The target is a DUF1203 domain-containing protein from Alphaproteobacteria.

Target sequence: MRLHYEPMDSDMVRALRAGGPDANGQPPERGAISTGQGEPCRHCLGQVPDGAEFLILAHRPFPALQPYAECGPIFLCAEDCAPWHGEGVPPILKMSPDYLLKGYTDDHRIFYGTGRIVPQDEVSVYAATLLDDPRVAFVDVRSARNNCFQVRIRRAE

Starting minibinder sequence: QSLERVKKVFDLKSRYLGYEDFEDLMEYLISQGDEEAKELFDLFNKGDVSERTFKLSNDIMGI

A model of the two together, with the target as the first chain:
């Protein structure tokens, strides 16, 4: 199975960089100047470059308010970046020793029994295993300890 | 690159977790038996800015 790692919508990212409101109705905060490590951008799915500024803001990767619509902090490059187009595992998923994966139904609710913390090198295999079940519409990857959204994984078309 | 810039980012992330700075977060976690925090703090105090240091920091403080 081929996996699609879905970046944040570029129109939304542009609005946020311009100071538009985040998921909590607040302008993004200026985080600091990146050291080139530890600040994964949810648009390019890579590391904010050394010496570049990053933003921190609230993101809710769900189309409607409902009990499973988790909202929490993410980083973005403050400067313009291209959305992820790459093949294989994006750099955002190579920055921590492990990650939390959860499968979701097509109505954006957690498919219970799918949640698992897995080592970095098992993320793509476990995501593919979950997506083999047609009841799983997508898999979200979050940070293992702090539950911050990283990326959505879908079956590639 | 420089340890000073790394400390600024670690302090920022620690404040988002509700601590005054990186040292306060590390002292609490170490007091609770957190082995990753113990290793991270030891590496940081040695001036280590390797991939291992950042992987630990991303696990503990990652956003």
């Amino acid at each position: 199975m081929r996996l699609h790692y879905e970046p944040m919508d570029s129109d939304m990212v542009r609005a946020l960089r311009a100071g538009g409101p985040d998921a909590n109705g607040q302008p993004p905060e200026r985080g600091a100047i990146s050291t080139g490590q530890g600040e994964p951008c949810r648009h390019c799915l890579g590391q904010v470059p050394d010496g570049a500024e990053f933003l921190i803001l609230a993101h809710r990767p769900f189309p409607a308010l409902q009990p499973y619509a988790e909202c929490g902090p993410i980083f973005l490059c403050a400067e313009d970046c291209a959305p992820w187009h790459g093949e294989g595992v994006p750099p955002i998923l190579k920055m921590s020793p492990d990650y939390l994966l959860k499968g979701y139904t097509d109505d954006h609710r957690i498919f219970y029994g799918t949640g698992r913390i897995v080592p970095q090198d098992e993320v793509s295999v476990y995501a593919a295993t979950l997506l083999d079940d047609p009841r799983v519409a997508f898999v979200d990857v979050r940070s293992a300890r702090n539950n911050c959204f990283q990326v959505r994984i879908r079956r590639a078309e | 690159q420089s340890l000073e810039r790394v400390k600024k980012v670690f302090d920022l992330k620690s404040r988002y977790l509700g601590y005054e700075d990186f040292e306060d977060l590390m002292e609490y976690l170490i007091s609770q038996g957190d082995e990753e925090a113990k290793e991270l703090f030891d590496l940081f105090n040695k001036g280590d800015v390797s991939e291992r240091t950042f992987k630990l920091s991303n696990d503990i403080m990652g956003i």

All structures and binding outcomes here are predictions from a modelled interface, and none was measured.

## Variant 1: V9I and F54I

Together, V9I and F54I were predicted to impair binding. Binder Val9, in helix 1, had only grazed the target around Thr35, while binder Phe54, in helix 4, had rested against target Gln37. The variant could not be placed reliably on the target, and neither change could be singled out.

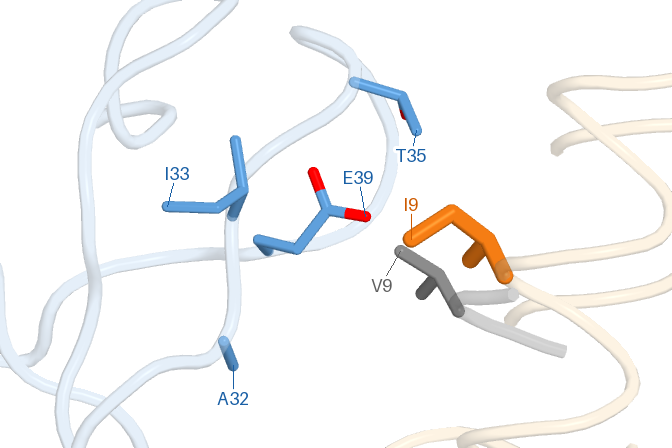
V9I, with the old side chain in gray, the new one in orange, and target Ala32, Ile33, Thr35 and Glu39 in blue. Only one of the repeated predictions is pictured each time, with dashes for its possible hydrogen bonds; a bond that most other predictions lack is treated as absent in the text.

## Variant 2: I60D and I63Y

With I60D and I63Y, the design was far less likely to bind, by the model. The backbone of binder Ile60 had hydrogen-bonded to target Asn146, and the binder's terminal Ile63 had nestled among target residues including Pro73, Phe75 and Cys148. No dependable pose emerged, perhaps because of the added charge or the bulkier ring.

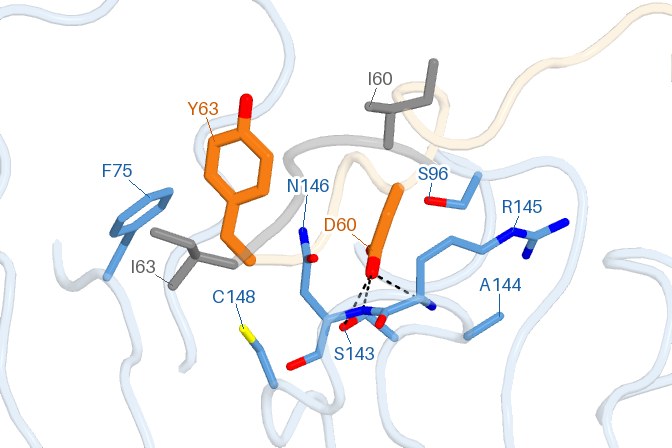
I63Y and I60D near target Phe75, Arg145, Asn146 and Cys148.

## Variant 3: L12K and G62F

The pair L12K and G62F was computed to be highly unfavorable. Binder Leu12 had touched target Gly31 and Phe54, and binder Gly62 had made a backbone hydrogen bond to target Asn146. The new pose was uncertain. Either charge on a nonpolar patch or crowding by the ring could have been responsible.

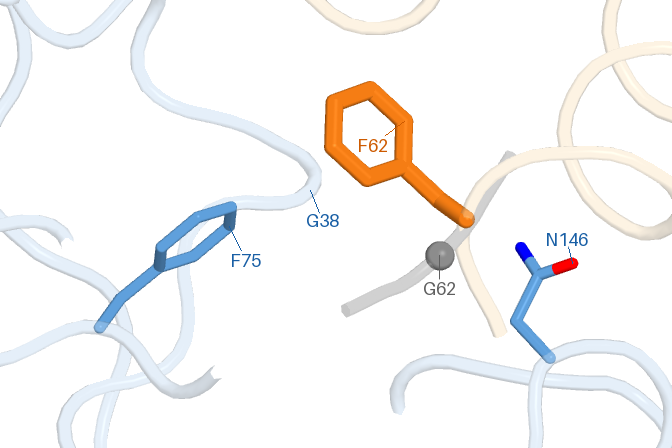
G62F beside target Gly38, Phe75 and Asn146.

## Variant 4: G62L

G62L was predicted to improve binding. In the binder's terminal loop, leucine kept the backbone bond to target Asn146, added one to Ser143, and packed against Pro40 and Ser143. Filling space that glycine left empty probably outweighed the hydrogen bonds lost by binder Gln1 and Arg5. This variant became the parent, the base for further changes.

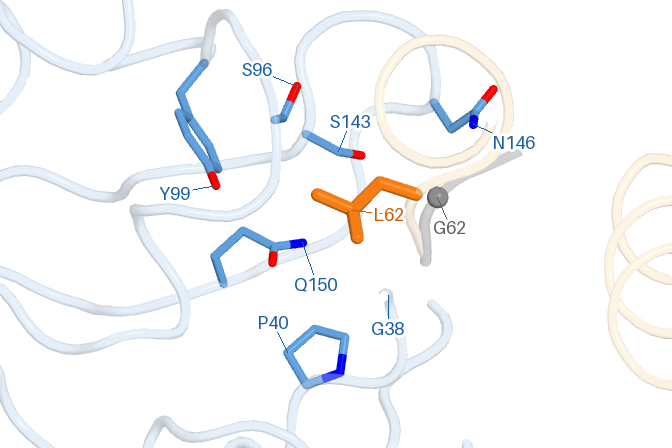
G62L among target Pro40, Tyr99, Ser143 and Asn146.

## Variant 5: R5W and L12M

Combining R5W with L12M was expected to give a much weaker binder. Tryptophan could not preserve the salt bridge from binder Arg5 to target Asp50, and methionine replaced a leucine lying against target Phe54 and Ile56. The model found no reliable pose, and the effects of these helix 1 changes remained entangled.

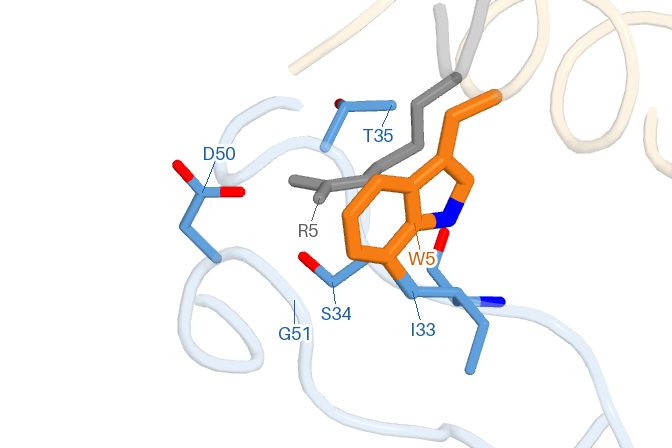
R5W near target Ile33, Thr35 and Asp50.

## Variant 6: Y16F and D34W

Y16F with D34W was computed to be unfavorable. Binder residue 16 still touched target Ile56, but loop residue 34 exchanged its salt bridge with target Arg145 for packing against it. Losing the charge pair was a plausible cost, although the missing tyrosine hydroxyl may also have mattered.

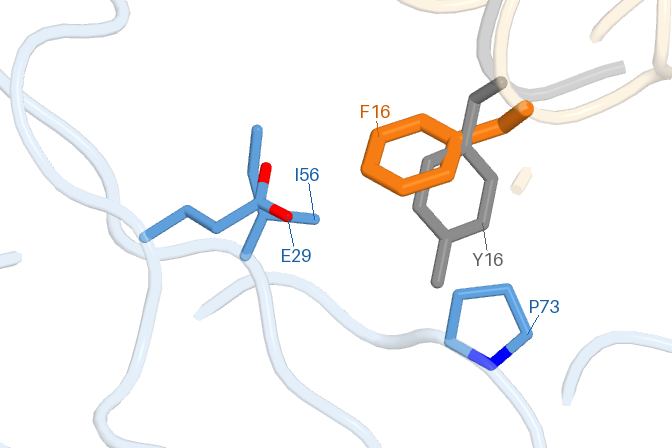
Y16F with target Glu29, Ile56 and Pro73.

## Variant 7: K13N

By the model, K13N made binding far less likely. From helix 1, binder Lys13 had formed a salt bridge with target Glu39, hydrogen-bonded to the Gly38 backbone and leaned on Phe75. Short, neutral asparagine presumably lacked the reach and charge for this role, and no trustworthy pose was found.

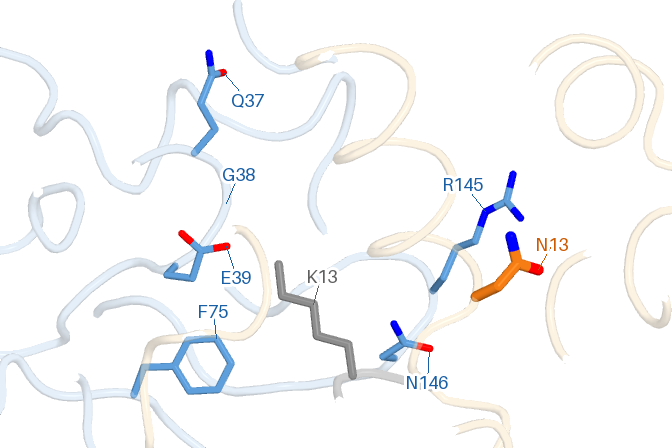
K13N, laid onto the parent's pose, near target Gly38, Glu39 and Phe75.

## Variant 8: D21N and D59L

D21N and D59L were expected to yield a stronger binder. Binder Asp59, in helix 4, had paired with target Arg145 but also sat near the negatively charged Asp98. Leucine packed against target Pro97 and Arg145 without that repulsion. Binder loop residue 21 had no lasting target contact in either form, making D59L the likelier cause, though it was not tested alone. Both changes were carried forward.

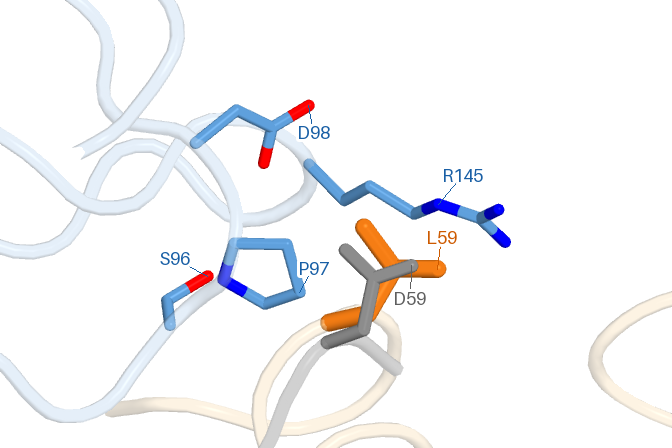
D59L beside target Pro97, Asp98 and Arg145.

## Variant 9: F54L

F54L was predicted to impair binding severely. The binder's Phe54 had spanned target Thr35 and Gln37, whereas leucine reached only Gln37. Binder Leu12 and Lys13 also lost packing, suggesting that the broad ring helped to seat helix 1 as well.

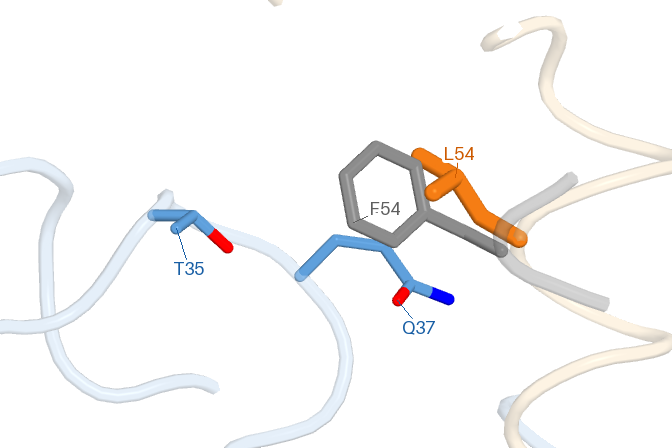
F54L against target Thr35 and Gln37.

## Variant 10: L62N and I63T

The variant carrying L62N and I63T was expected to be a far weaker binder. The binder's tail kept its backbone hydrogen bonds, and Thr63 still touched target Pro73, Phe75 and Cys148. However, binder Asn62 lost the packing against target Pro40 and Ser143. Polar side chains apparently served this largely nonpolar site poorly, though each one's share was unknown.

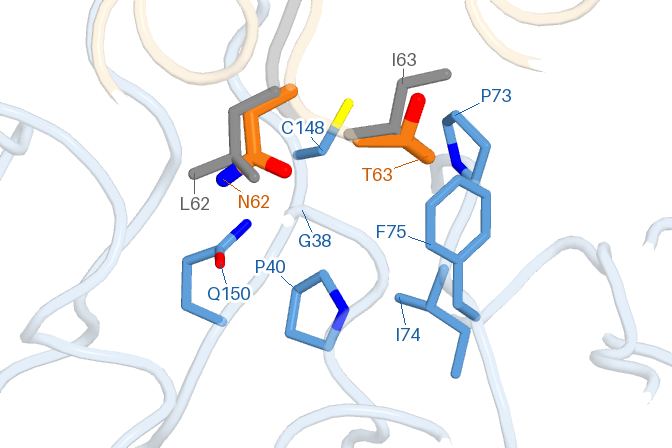
I63T and L62N among target Pro40, Pro73, Phe75 and Cys148.

## Variant 11: L62M

L62M left predicted binding about the same. Methionine preserved leucine's contacts and extended to target Met95 and Tyr99. Either nonpolar side chain seemed to fill the site adequately, so the parent kept leucine.

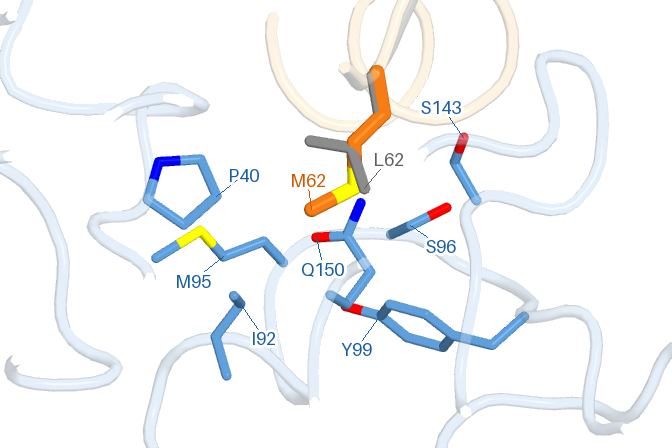
L62M with target Pro40, Met95, Tyr99 and Ser143.

## Variant 12: F54E and L62V

F54E plus L62V was computed to be strongly unfavorable. The binder shifted, its residue 54 lost target Thr35, and its shorter Val62 retained only the backbone bond to target Asn146. Since removing the ring had already been costly in F54L, valine's own effect was unclear.

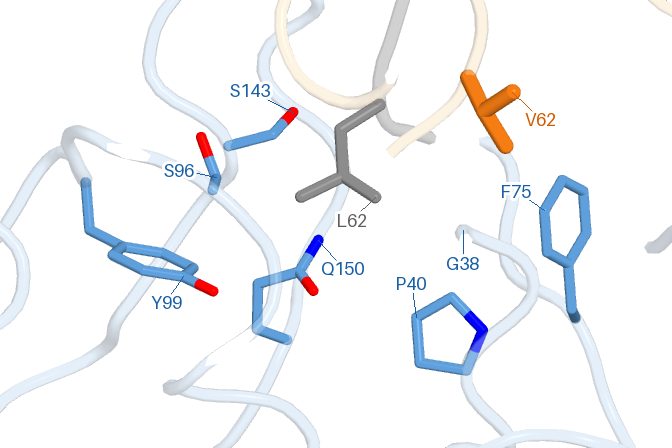
L62V near target Pro40, Tyr99 and Ser143.

## Variant 13: Y16N

Y16N left the design much less likely to bind, according to the model. Binder Tyr16, in helix 1, had hydrogen-bonded to target Glu29 and packed against both Glu29 and Ile56. Asparagine scarcely reached Ile56 and was probably too small and polar to cover it.

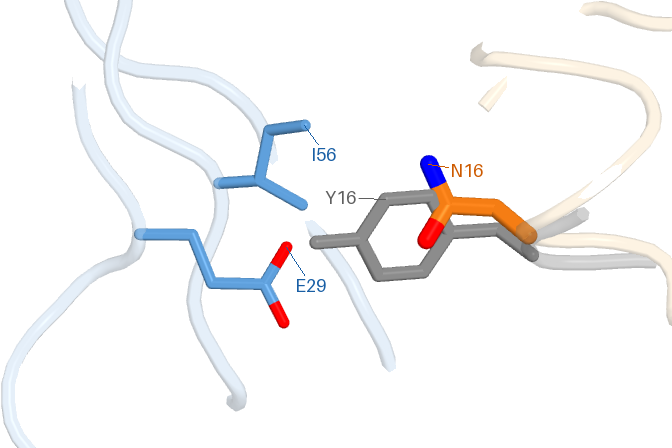
Y16N beside target Glu29 and Ile56.

## Variant 14: L12I

L12I was computed to be roughly neutral and was not kept. Isoleucine touched target Ala32 in place of Phe54 and Ile56. Binder position 12 thus seemed able to swap nonpolar partners, a reason for caution in blaming earlier outcomes on its lost contacts.

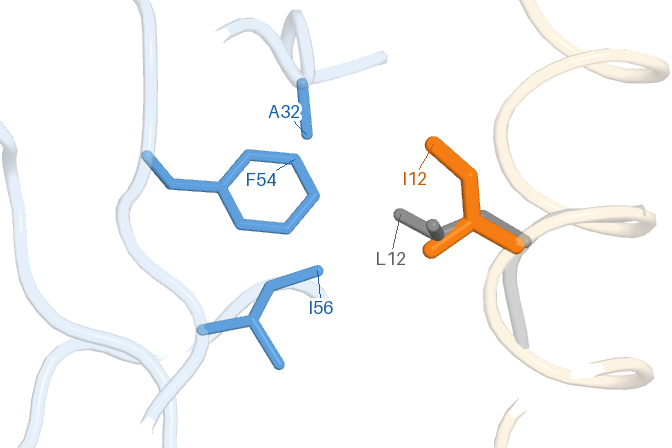
L12I among target Ala32, Phe54 and Ile56.

## Variant 15: M61N

M61N was predicted to impair binding greatly. Binder Met61, in helix 4, had only brushed target Asn146, so its contacts did not explain the result. The variant had no reliable pose, possibly because methionine supported the binder's own fold.

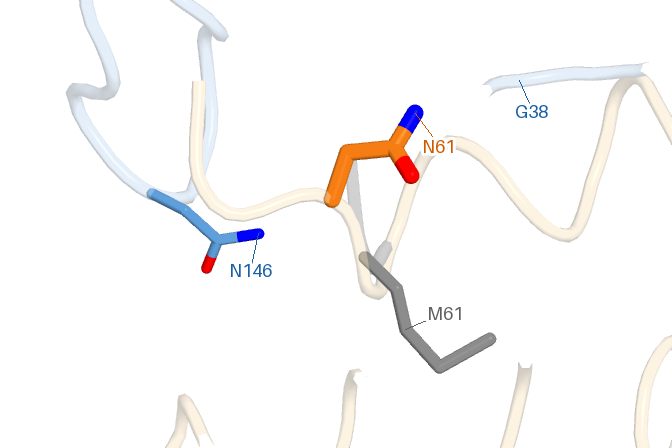
M61N, laid onto the parent's pose, near target Gly38 and Asn146.

## Variant 16: E36R

With E36R, the design was expected to bind about as well as the parent, which was retained. Binder Glu36, in helix 3, had formed a salt bridge with target Arg145. The new arginine hardly touched that residue, and binder Leu59 lost its packing there too. Both interactions appeared dispensable.

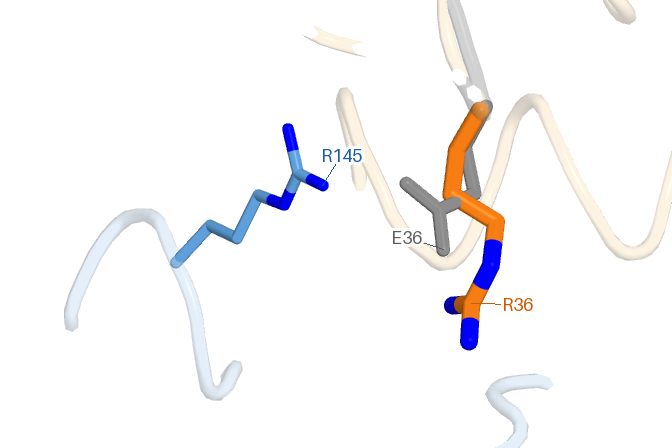
E36R near target Arg145.

## Variant 17: Y16L and D42E

Y16L together with D42E was computed to be favorable. Binder Leu16 gave up the hydrogen bond to target Glu29 but packed against Phe75 as well as Ile56. Binder Lys13 moved its packing from target Phe75 to Glu39, and binder Ile63 gained a backbone bond to target Gln150. Residue 42, in binder helix 3, made no persistent target contact before or after, so a better nonpolar fit at 16 was the likelier, though unproven, explanation. Both changes entered the parent.

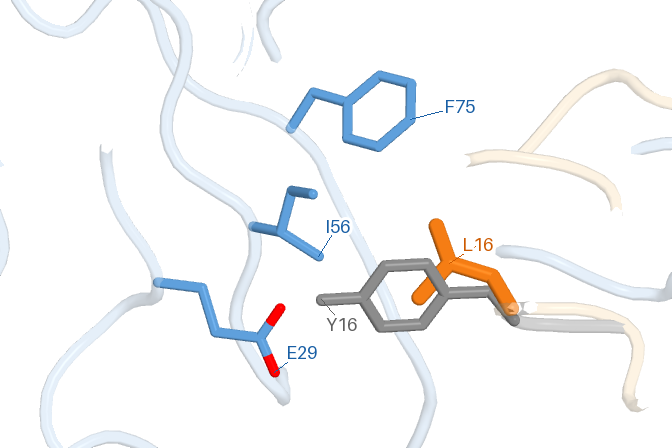
Y16L with target Glu29, Ile56 and Phe75.

## Variant 18: E36F

E36F made no appreciable difference to predicted binding and was not adopted. The ring only skimmed target Arg145, and both the salt bridge and binder Leu59's packing on that arginine disappeared, as with E36R.

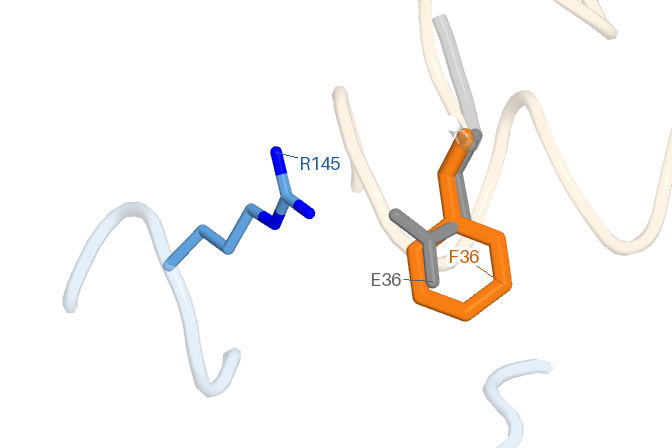
E36F beside target Arg145.

## Variant 19: E20D and E36F

Pairing E20D with E36F left binding about equally likely, by the model. Binder loop residue 20 had no stable target contact with either side chain, and binder Phe36 again gave up the salt bridge to target Arg145. The parent stayed unchanged.

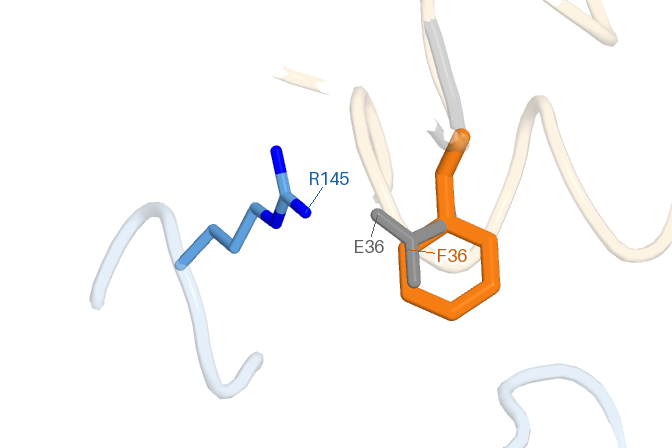
E36F in this variant, with target Arg145.

## The final design and the target's preferences

The best design was variant 17, carrying Y16L, D21N, D42E, D59L and G62L. It had a confidently modelled interface and was expected to be a far stronger binder than the starting design.

Final sequence: QSLERVKKVFDLKSRLLGYENFEDLMEYLISQGDEEAKELFELFNKGDVSERTFKLSNLIMLI

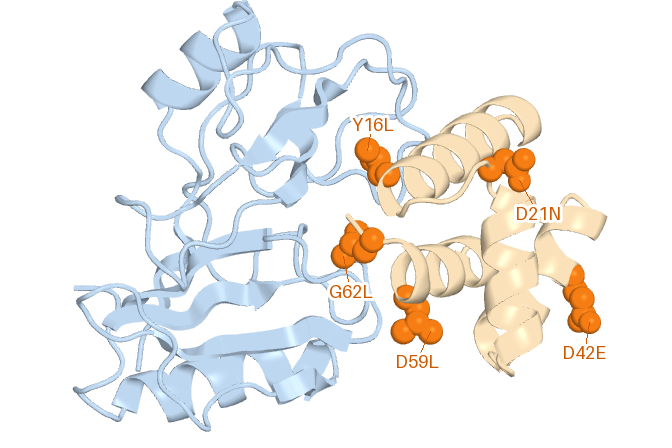
The final complex, with the target in pale blue, the binder in pale orange and the side chains that differ from the start as orange spheres.

The predictions favored an interface carried by the binder's helix 1, helix 4 and tail. In helix 1, they preferred a long, positive Lys13 facing target Glu39, leucine or isoleucine at 12, and probably leucine at 16 against target Ile56 and Phe75. In helix 4, they preferred an aromatic Phe54 across target Thr35 and Gln37, methionine at 61, and probably leucine over aspartate at 59, near target Asp98.

In the tail, they favored leucine or methionine at 62 against target Pro40 and Ser143, with backbone bonds to Ser143 and Asn146. Binder Arg5, Asp34, Ile60 and Ile63 also seemed worth keeping, although each was changed only alongside another residue. Binder position 36 tolerated losing its salt bridge.

The model argued most clearly against a short, polar asparagine at binder positions 13, 16 or 61, removal of the ring at 54, and a polar pair at 62 and 63.